# Editing a nanobody against the respiratory nitrate reductase 2 beta chain

A surface rich in lysines, carboxylates and amides poses a chemical problem: a binder must make up for the water it strips from each polar group. This site on the bacterial respiratory nitrate reductase 2 beta chain set such groups, mostly on helices, beside a small hydrophobic patch. The binder was a nanobody of 115 residues. All structures and outcomes described here were predictions from a structural model, plausible but untested.

Target sequence: MYSKKIVIRYTPDIVQQPIICQLVKQYDLVFNILKARIFPRREGVIVLELNGLKENFDNGINFLKKMGLQVEPLSKSVSQNIDKCVHCGACTAFCPTGALSFEKQTQKVLFDPEKCNGCEICVSACPVRAMEINLL

Starting nanobody: QVQLQESGGGLVQAGGSLRLSCAASGSVSSDASMTWYRQAPGKQREWVATMLSNGKLDYASSVEGRFTLSRDNAKNTVYLQMNSLKPEDTAVYYCNLFQDLEDYWGQGTQVTVSS

Here is the predicted structure of the unmutated complex.
Amino acid sequence: MYSKKIVIRYTPDIVQQPIICQLVKQYDLVFNILKARIFPRREGVIVLELNGLKENFDNGINFLKKMGLQVEPLSKSVSQNIDKCVHCGACTAFCPTGALSFEKQTQKVLFDPEKCNGCEICVSACPVRAMEINLL
Amino acid sequence: QVQLQESGGGLVQAGGSLRLSCAASGSVSSDASMTWYRQAPGKQREWVATMLSNGKLDYASSVEGRFTLSRDNAKNTVYLQMNSLKPEDTAVYYCNLFQDLEDYWGQGTQVTVSS
């Protein structure tokens, strides 16, 4: 089973479409919503974790793209500014997935963007604002 | 990485035919899909047709029955056979390859259908 966290950005010009329903029904995908900011007349964003067969995932993503939606991996929208990080470890206490972790031997904070779920707690927890999450 | 080369565009009379080619080179995955888009002057880019990674074909309603996708697996090339062309089919046609959540674009080929 293939699993990936994706960001889907809506534009105000997108007609009401049951895109998530069609991902389930037509592509046999299971989803979790990790974050949603949906507005009737403004740009919105949904972060989904999609699970299913790799072929079905790829075909589902192509369906989204042909409908005109912007789709990208969540890992591309999250980053750590290493130059700002002072390795205090505060963010590791709040990261629910372990995407931010403390390496004992080096005493450095490590970030694995593939583990990130986009919750943004670390943004406010970092005293030097080293964490960047760019969803909207 | 992945490079795309479109060819086969040109000028044709209404009712005529053209065959577009999109050759992909580089690190092409077996899970890749290949899509044709088109963009007429002053209009937004429009989806035309997709060959899904499993070989399933999907066409825009405006071209269904007139356009046919095919592929040469040995050459990583997808063809768009365009029949019964209309002046409204006039556009720059772009090939897109999608794999690993990344888009790769060709430079486009001009198709002009005179009345």
């Amino acid at each position: 089973m293939y699993s990936k966290k994706i960001v889907i950005r809506y534009t105000p010009d997108i007609v009401q479409q049951p895109i998530i329903c069609q991902l389930v029904k037509q592509y046999d995908l299971v989803f979790n919503i990790l974050k949603a900011r949906i507005f009737p007349r403004r740009e919105g964003v949904i972060v989904l974790e999609l699970n299913g067969l790799k072929e079905n995932f790829d075909n589902g993503i192509n369906f989204l793209k042909k409908m005109g939606l912007q789709v990208e991996p969540l890992s591309k929208s999250v980053s750590q500014n290493i130059d700002k990080c002072v390795h205090c470890g505060a963010c590791t206490a709040f990261c629910p997935t372990g995407a931010l972790s403390f390496e004992k031997q080096t005493q450095k904070v490590l970030f694995d963007p593939e583990k990130c779920n986009g919750c943004e707690i670390c943004v406010s927890a970092c005293p030097v604002r080293a964490m960047e999450i760019n969803l909207l | 990485q992945v490079q795309l080369q479109e060819s086969g565009g040109g000028l044709v009379q209404a009712g005529g035919s053209l065959r577009l080619s999109c050759a992909a080179s580089g690190s092409v995955s077996s899970d890749a899909s290949m899509t044709w888009y088109r963009q007429a002057p002053g209009k937004q880019r429009e989806w035309v047709a997709t060959m899904l990674s499993n070989g399933k074909l999907d066409y825009a309603s405006s071209v269904e029955g007139r356009f046919t996708l095919s592929r040469d697996n040995a050459k990583n090339t997808v063809y768009l056979q365009m029949n019964s062309l209309k002046p409204e089919d006039t556009a720059v046609y772009y090939c897109n390859l999608f794999q690993d959540l990344e888009d790769y674009w060709g430079q486009g080929t001009q198709v002009t259908v005179s009345s």

Residues are numbered sequentially along each chain, not by an antibody scheme. Each mutant was made from, and compared with, the best design so far, called the incumbent.

## Leu52Phe + Leu101Ile

The binder's Leu52, in CDR2, rested against target Asn62. Its Leu101, in CDR3, covered a patch formed by target Lys4, Ile6, Phe57, Ile61 and Pro73. The predicted consequence for complex formation was a large loss. The mutant could not be placed reliably, so its contacts offered no explanation, and the starting design remained the incumbent.

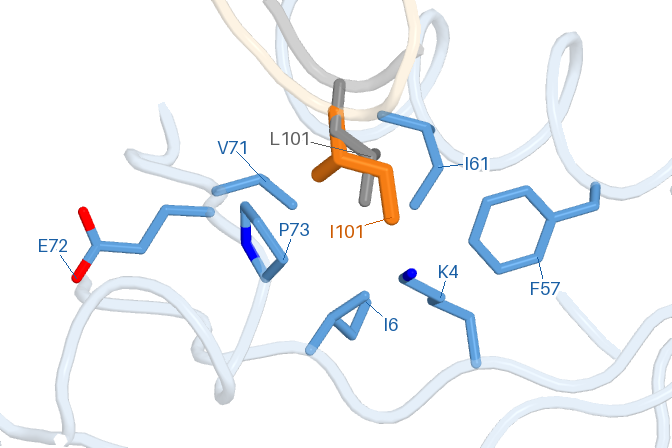
Leu101Ile is shown with the old side chain gray, the new one orange, and target residues including Ile6, Phe57 and Ile61 blue. These views use one predicted model apiece and draw its polar contacts as dashes; the text follows the consensus of the predictions, so the two can differ.

## Ser33Asn + Phe98Gln

Ser33, in CDR1, had no steady partner, while Phe98, in CDR3, lay against target Ile61 and Lys65. This variant was predicted to lose much affinity. Its pose was uncertain, though trading an aromatic ring for an amide may have cost nonpolar contact.

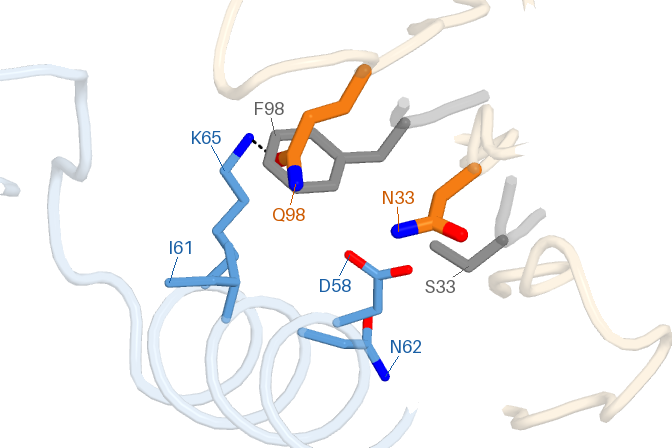
Phe98Gln and Ser33Asn appear beside target Asp58, Ile61, Asn62 and Lys65.

## Asp31Lys + Leu101Lys

Asp31, in CDR1, formed a salt bridge with target Lys54 near the like-charged target Asp58, and binder Leu101 occupied the hydrophobic patch. With both changed to lysine, the modelled interface became weaker. No dependable geometry emerged, but either new charge could have been repelled by the target's lysines.

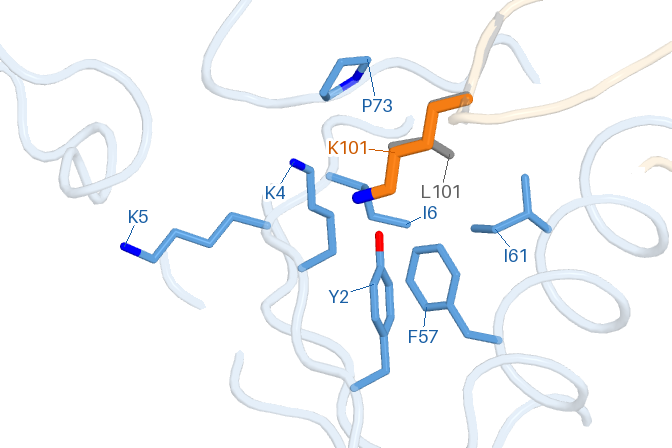
Leu101Lys is laid onto the incumbent's pose near target Lys4, Ile6 and Phe57.

## Ser33Lys + Leu101Ile

These edits charged the unengaged Ser33 position and moved the branch point of Leu101 over the patch. Carrying them, the binder was impaired in predicted binding relative to the incumbent. No trustworthy contacts showed which edit mattered.

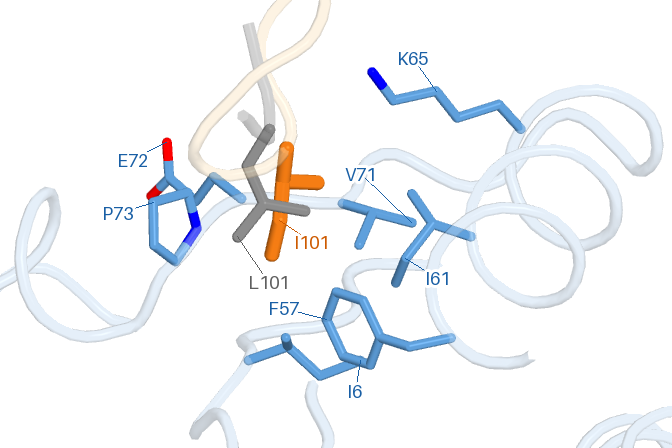
Leu101Ile is drawn with target Ile6, Phe57, Ile61 and Pro73.

## Asn54Phe + Asp58Glu

In CDR2, Asn54 hydrogen-bonded to target Glu55, and the binder's Asp58 paired with target Lys66. The edits destabilized the computed complex and left its arrangement unclear. Phenylalanine lacks the amide needed for that hydrogen bond, and the longer glutamate may have misplaced its charge.

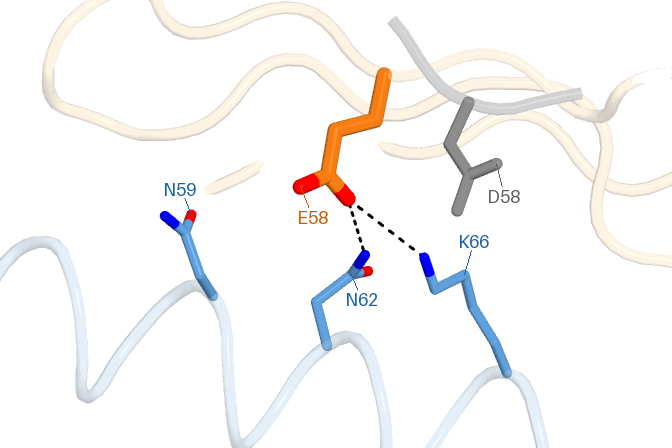
The binder's Asp58Glu edit appears with target Asn59, Asn62 and Lys66.

## Leu52Glu + Leu101Ile

An acid replaced Leu52 beside target Asn62, and isoleucine again replaced Leu101 on the patch. The expected effect on binding was strongly negative. With no settled pose, a penalty for partly burying the carboxylate was only a possibility.

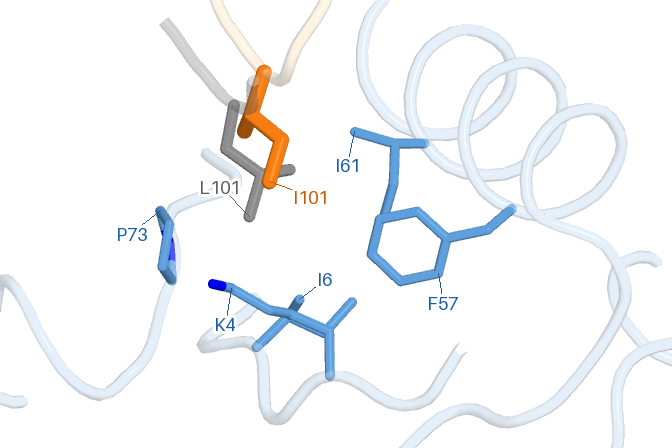
Leu101Ile is seen among target Lys4, Ile6, Phe57, Ile61 and Pro73.

## Leu52Ser + Phe98Glu

Leu52 had touched target Asn62, and Phe98 target Ile61 and Lys65. Making both polar brought a large predicted loss in complex formation. The new contacts were unresolved, but any attraction between glutamate and target Lys65 apparently failed to repay the nonpolar surface removed.

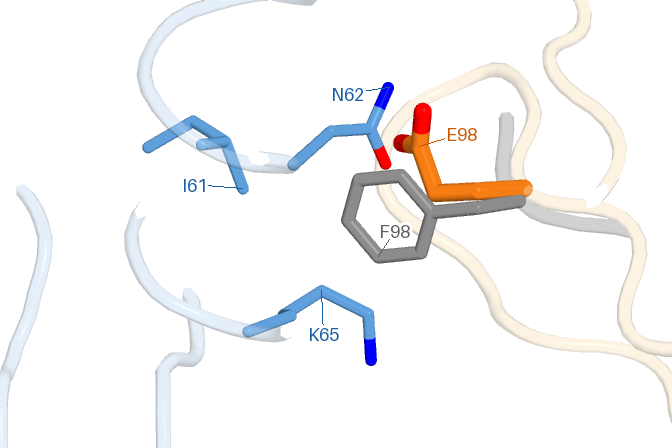
Phe98Glu is overlaid on the incumbent's pose beside target Ile61, Asn62 and Lys65.

## Leu52Ile + Leu101Ile

Both leucines, one against target Asn62 and one on the patch, became their isomer. The variant was expected to lose affinity and had no well-defined pose. Since hydrophobicity hardly changed, shape probably mattered: isoleucine branches closer to the backbone. Leu101Ile was never tried alone, so its share remained unknown.

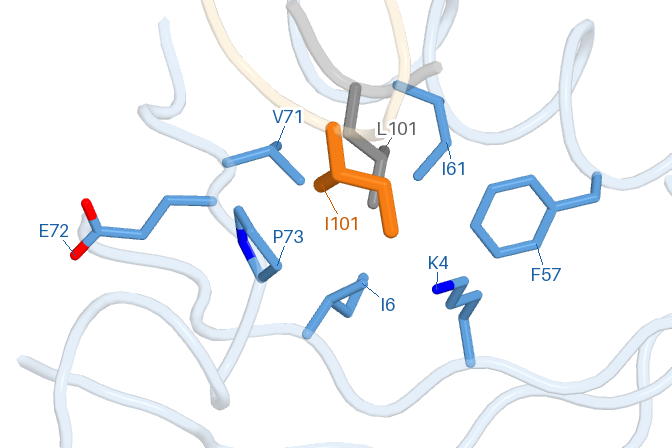
Leu101Ile is pictured near target Phe57, Ile61, Glu72 and Pro73.

## Asp31Ser + Leu52Asn

Serine replaced Asp31, the partner of target Lys54, and asparagine replaced Leu52 next to target Asn62. Under these edits, the modelled interface became much weaker. The binder's placement was doubtful, although losing the salt bridge was a plausible contributor.

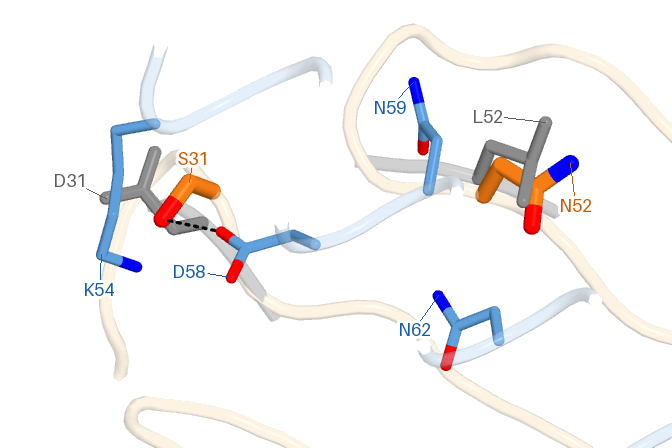
Asp31Ser and Leu52Asn appear with target Lys54, Asp58, Asn59 and Asn62.

## Leu52Phe + Asn54Ala

This pair enlarged Leu52, beside target Asn62, and trimmed Asn54, which bonded to target Glu55. The binder was severely impaired in predicted binding. Crowding or the missing hydrogen bond might have been responsible, but no reliable structure distinguished them.

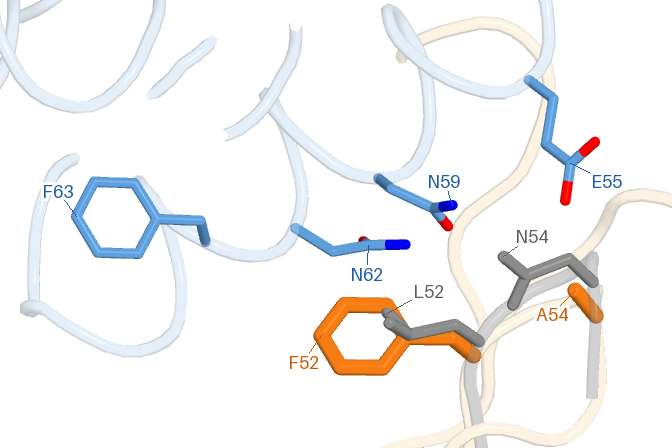
Leu52Phe and Asn54Ala are drawn with target Glu55, Asn59, Asn62 and Phe63.

## Asp31Gln + Asp58Gln

The binder's Asp31 and Asp58, paired with target Lys54 and Lys66 respectively, became neutral amides. This greatly destabilized the computed complex. No new contacts could be assigned, but the result suggested that at least one salt bridge was valuable.

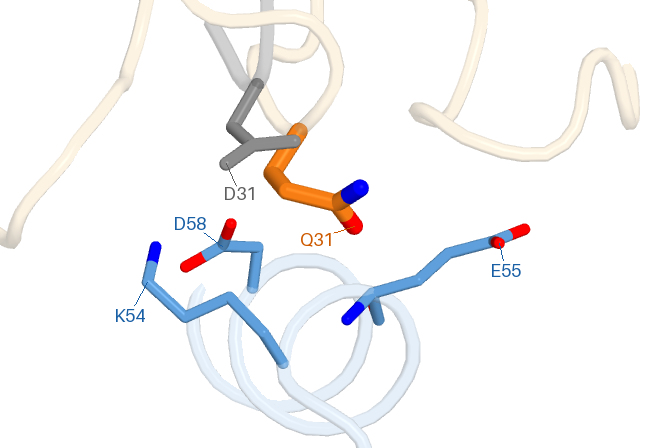
Asp31Gln is shown near target Lys54, Glu55 and Asp58.

## Thr50His + Leu101Met

Thr50, in CDR2, made no lasting target contact, while Leu101 lay on the patch. The effect of replacing them on predicted binding was strongly positive, and this mutant became the incumbent.

His50 now reached target Asn62. Met101 kept contact with target Phe57, Ile61 and Pro73 and added Glu72, while target Lys4 and Ile6 dropped out. Histidine may have filled a gap, and flexible, unbranched methionine may have followed the surface more closely. Neither edit could be credited alone.

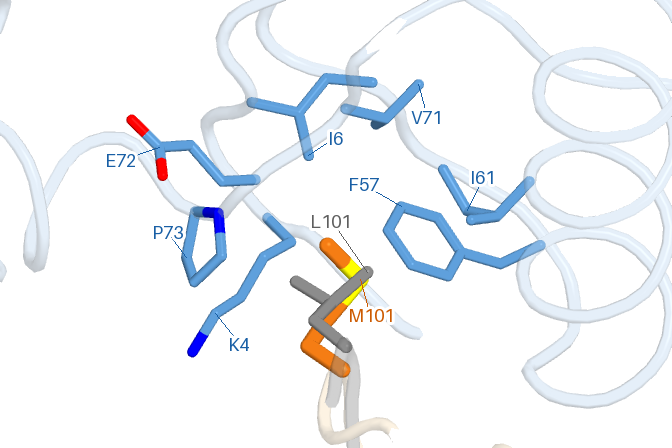
Leu101Met is seen with target Phe57, Ile61, Glu72 and Pro73.

## His50Phe + Asp103Met

The newly placed His50 touched target Asn62, and Asp103, in CDR3, formed a salt bridge with target Lys65. The computed consequence for complex formation was a large loss, so both residues were retained. The pose was indeterminate, but removing the ring's polar nitrogens or the acid's charge could have been costly.

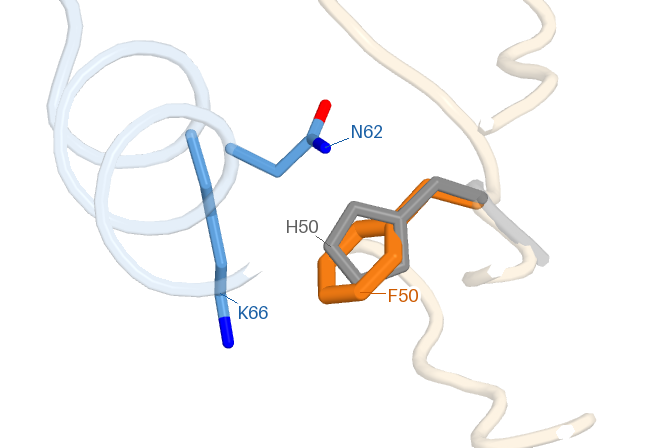
His50Phe is laid onto the incumbent's pose beside target Asn62 and Lys66.

## Leu52Asn + Phe98Tyr

In the incumbent, Leu52 leaned against target Asn59 and Asn62, and Phe98 against target Ile61 and Lys65. The variant was predicted to gain affinity, and both edits were carried forward.

Asn52 hydrogen-bonded to target Asn59. Tyr98 stayed on target Ile61, left Lys65, and both touched and hydrogen-bonded to target Asp58. The binder's His50 and framework Trp47 gained hydrogen bonds to target Asn62, while its Ser33 lost one, and Trp47 also met target Lys65.

A better-matched polar network probably helped. Leu52Asn had fared badly alongside Asp31Ser, so either its value depended on context or its companion edits drove the outcomes.

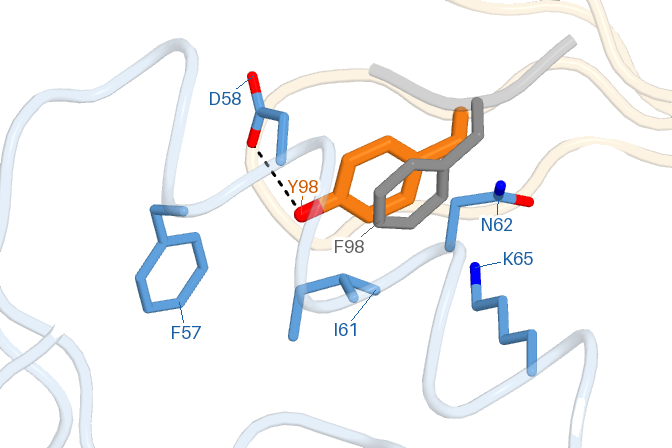
Phe98Tyr appears among target Phe57, Asp58, Ile61, Asn62 and Lys65.

## Tyr59Asp + Met101Lys

Tyr59, in CDR2, only grazed target Lys66. Met101 by now spanned target Lys4, Ile6, Phe57, Ile61, Glu72 and Pro73. Under these edits, the modelled interface became far weaker, and the incumbent stood. No firm pose emerged, but as with Leu101Lys, a charge on the hydrophobic patch was a likely liability.

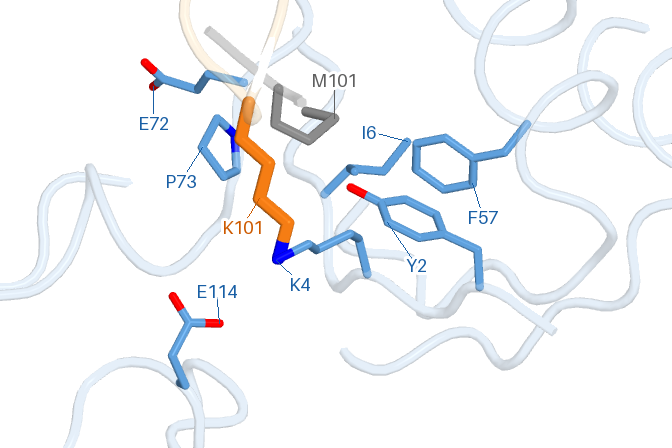
Met101Lys is overlaid on the incumbent's pose near target Lys4, Ile6, Phe57 and Glu72.

## Asp31Trp + Asp100Met

Asp31 in CDR1 and Asp100 in CDR3 both formed salt bridges with target Lys54. Carrying hydrophobic replacements, the binder was greatly impaired in expected binding, and the edits were dropped. Its contacts were uncertain, though the target lysine had presumably been left without a countercharge.

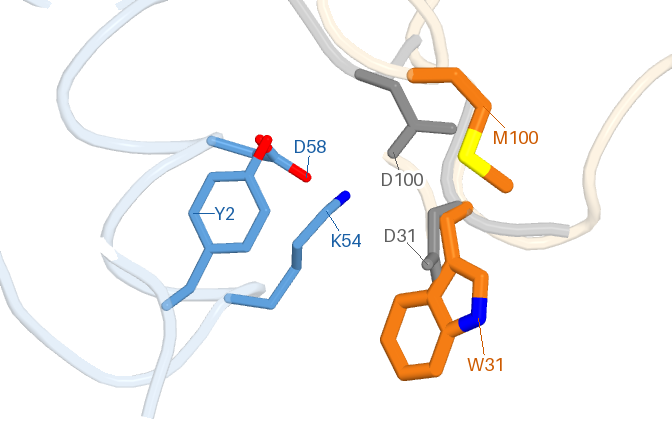
Asp31Trp and Asp100Met are laid onto the incumbent's pose with target Tyr2, Lys54 and Asp58.

## Thr50His + Leu52Asn + Phe98Tyr + Leu101Met

The best design overall carried these four edits. Its predicted binding was far better than that of the start, and its interface was modelled with confidence.

Final nanobody: QVQLQESGGGLVQAGGSLRLSCAASGSVSSDASMTWYRQAPGKQREWVAHMNSNGKLDYASSVEGRFTLSRDNAKNTVYLQMNSLKPEDTAVYYCNLYQDMEDYWGQGTQVTVSS

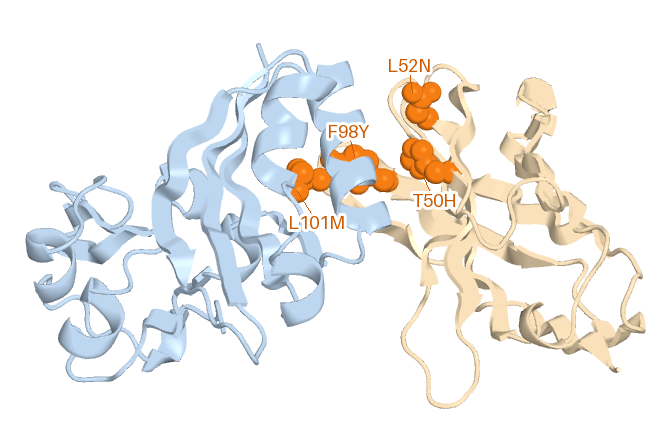
The whole final complex shows the target in pale blue and the binder in pale orange, with side chains that differ from the start as orange spheres.

## What this target wanted from a binder

The predictions favored a flexible, nonpolar side chain at binder position 101, with methionine covering the patch around target Phe57 and Ile61. Nearby, they favored residues able to hydrogen-bond: Tyr98 with target Asp58, Trp47 and His50 with target Asn62, Asn52 with target Asn59, and Asn54 with target Glu55. The three rings also supplied close packing.

Acids completed the modelled interface. The binder's Asp31 and Asp100 met target Lys54, its Asp58 met target Lys66, its Glu102 met target Lys76, and its Asp103 met target Lys65.

The predictions disfavored mutants that removed salt-bridging acids, put lysine or isoleucine at binder position 101, gave up the ring at 98, or made positions 50 or 54 nonpolar. Because every mutant carried paired edits, these preferences were firmer for the combinations than for any single residue.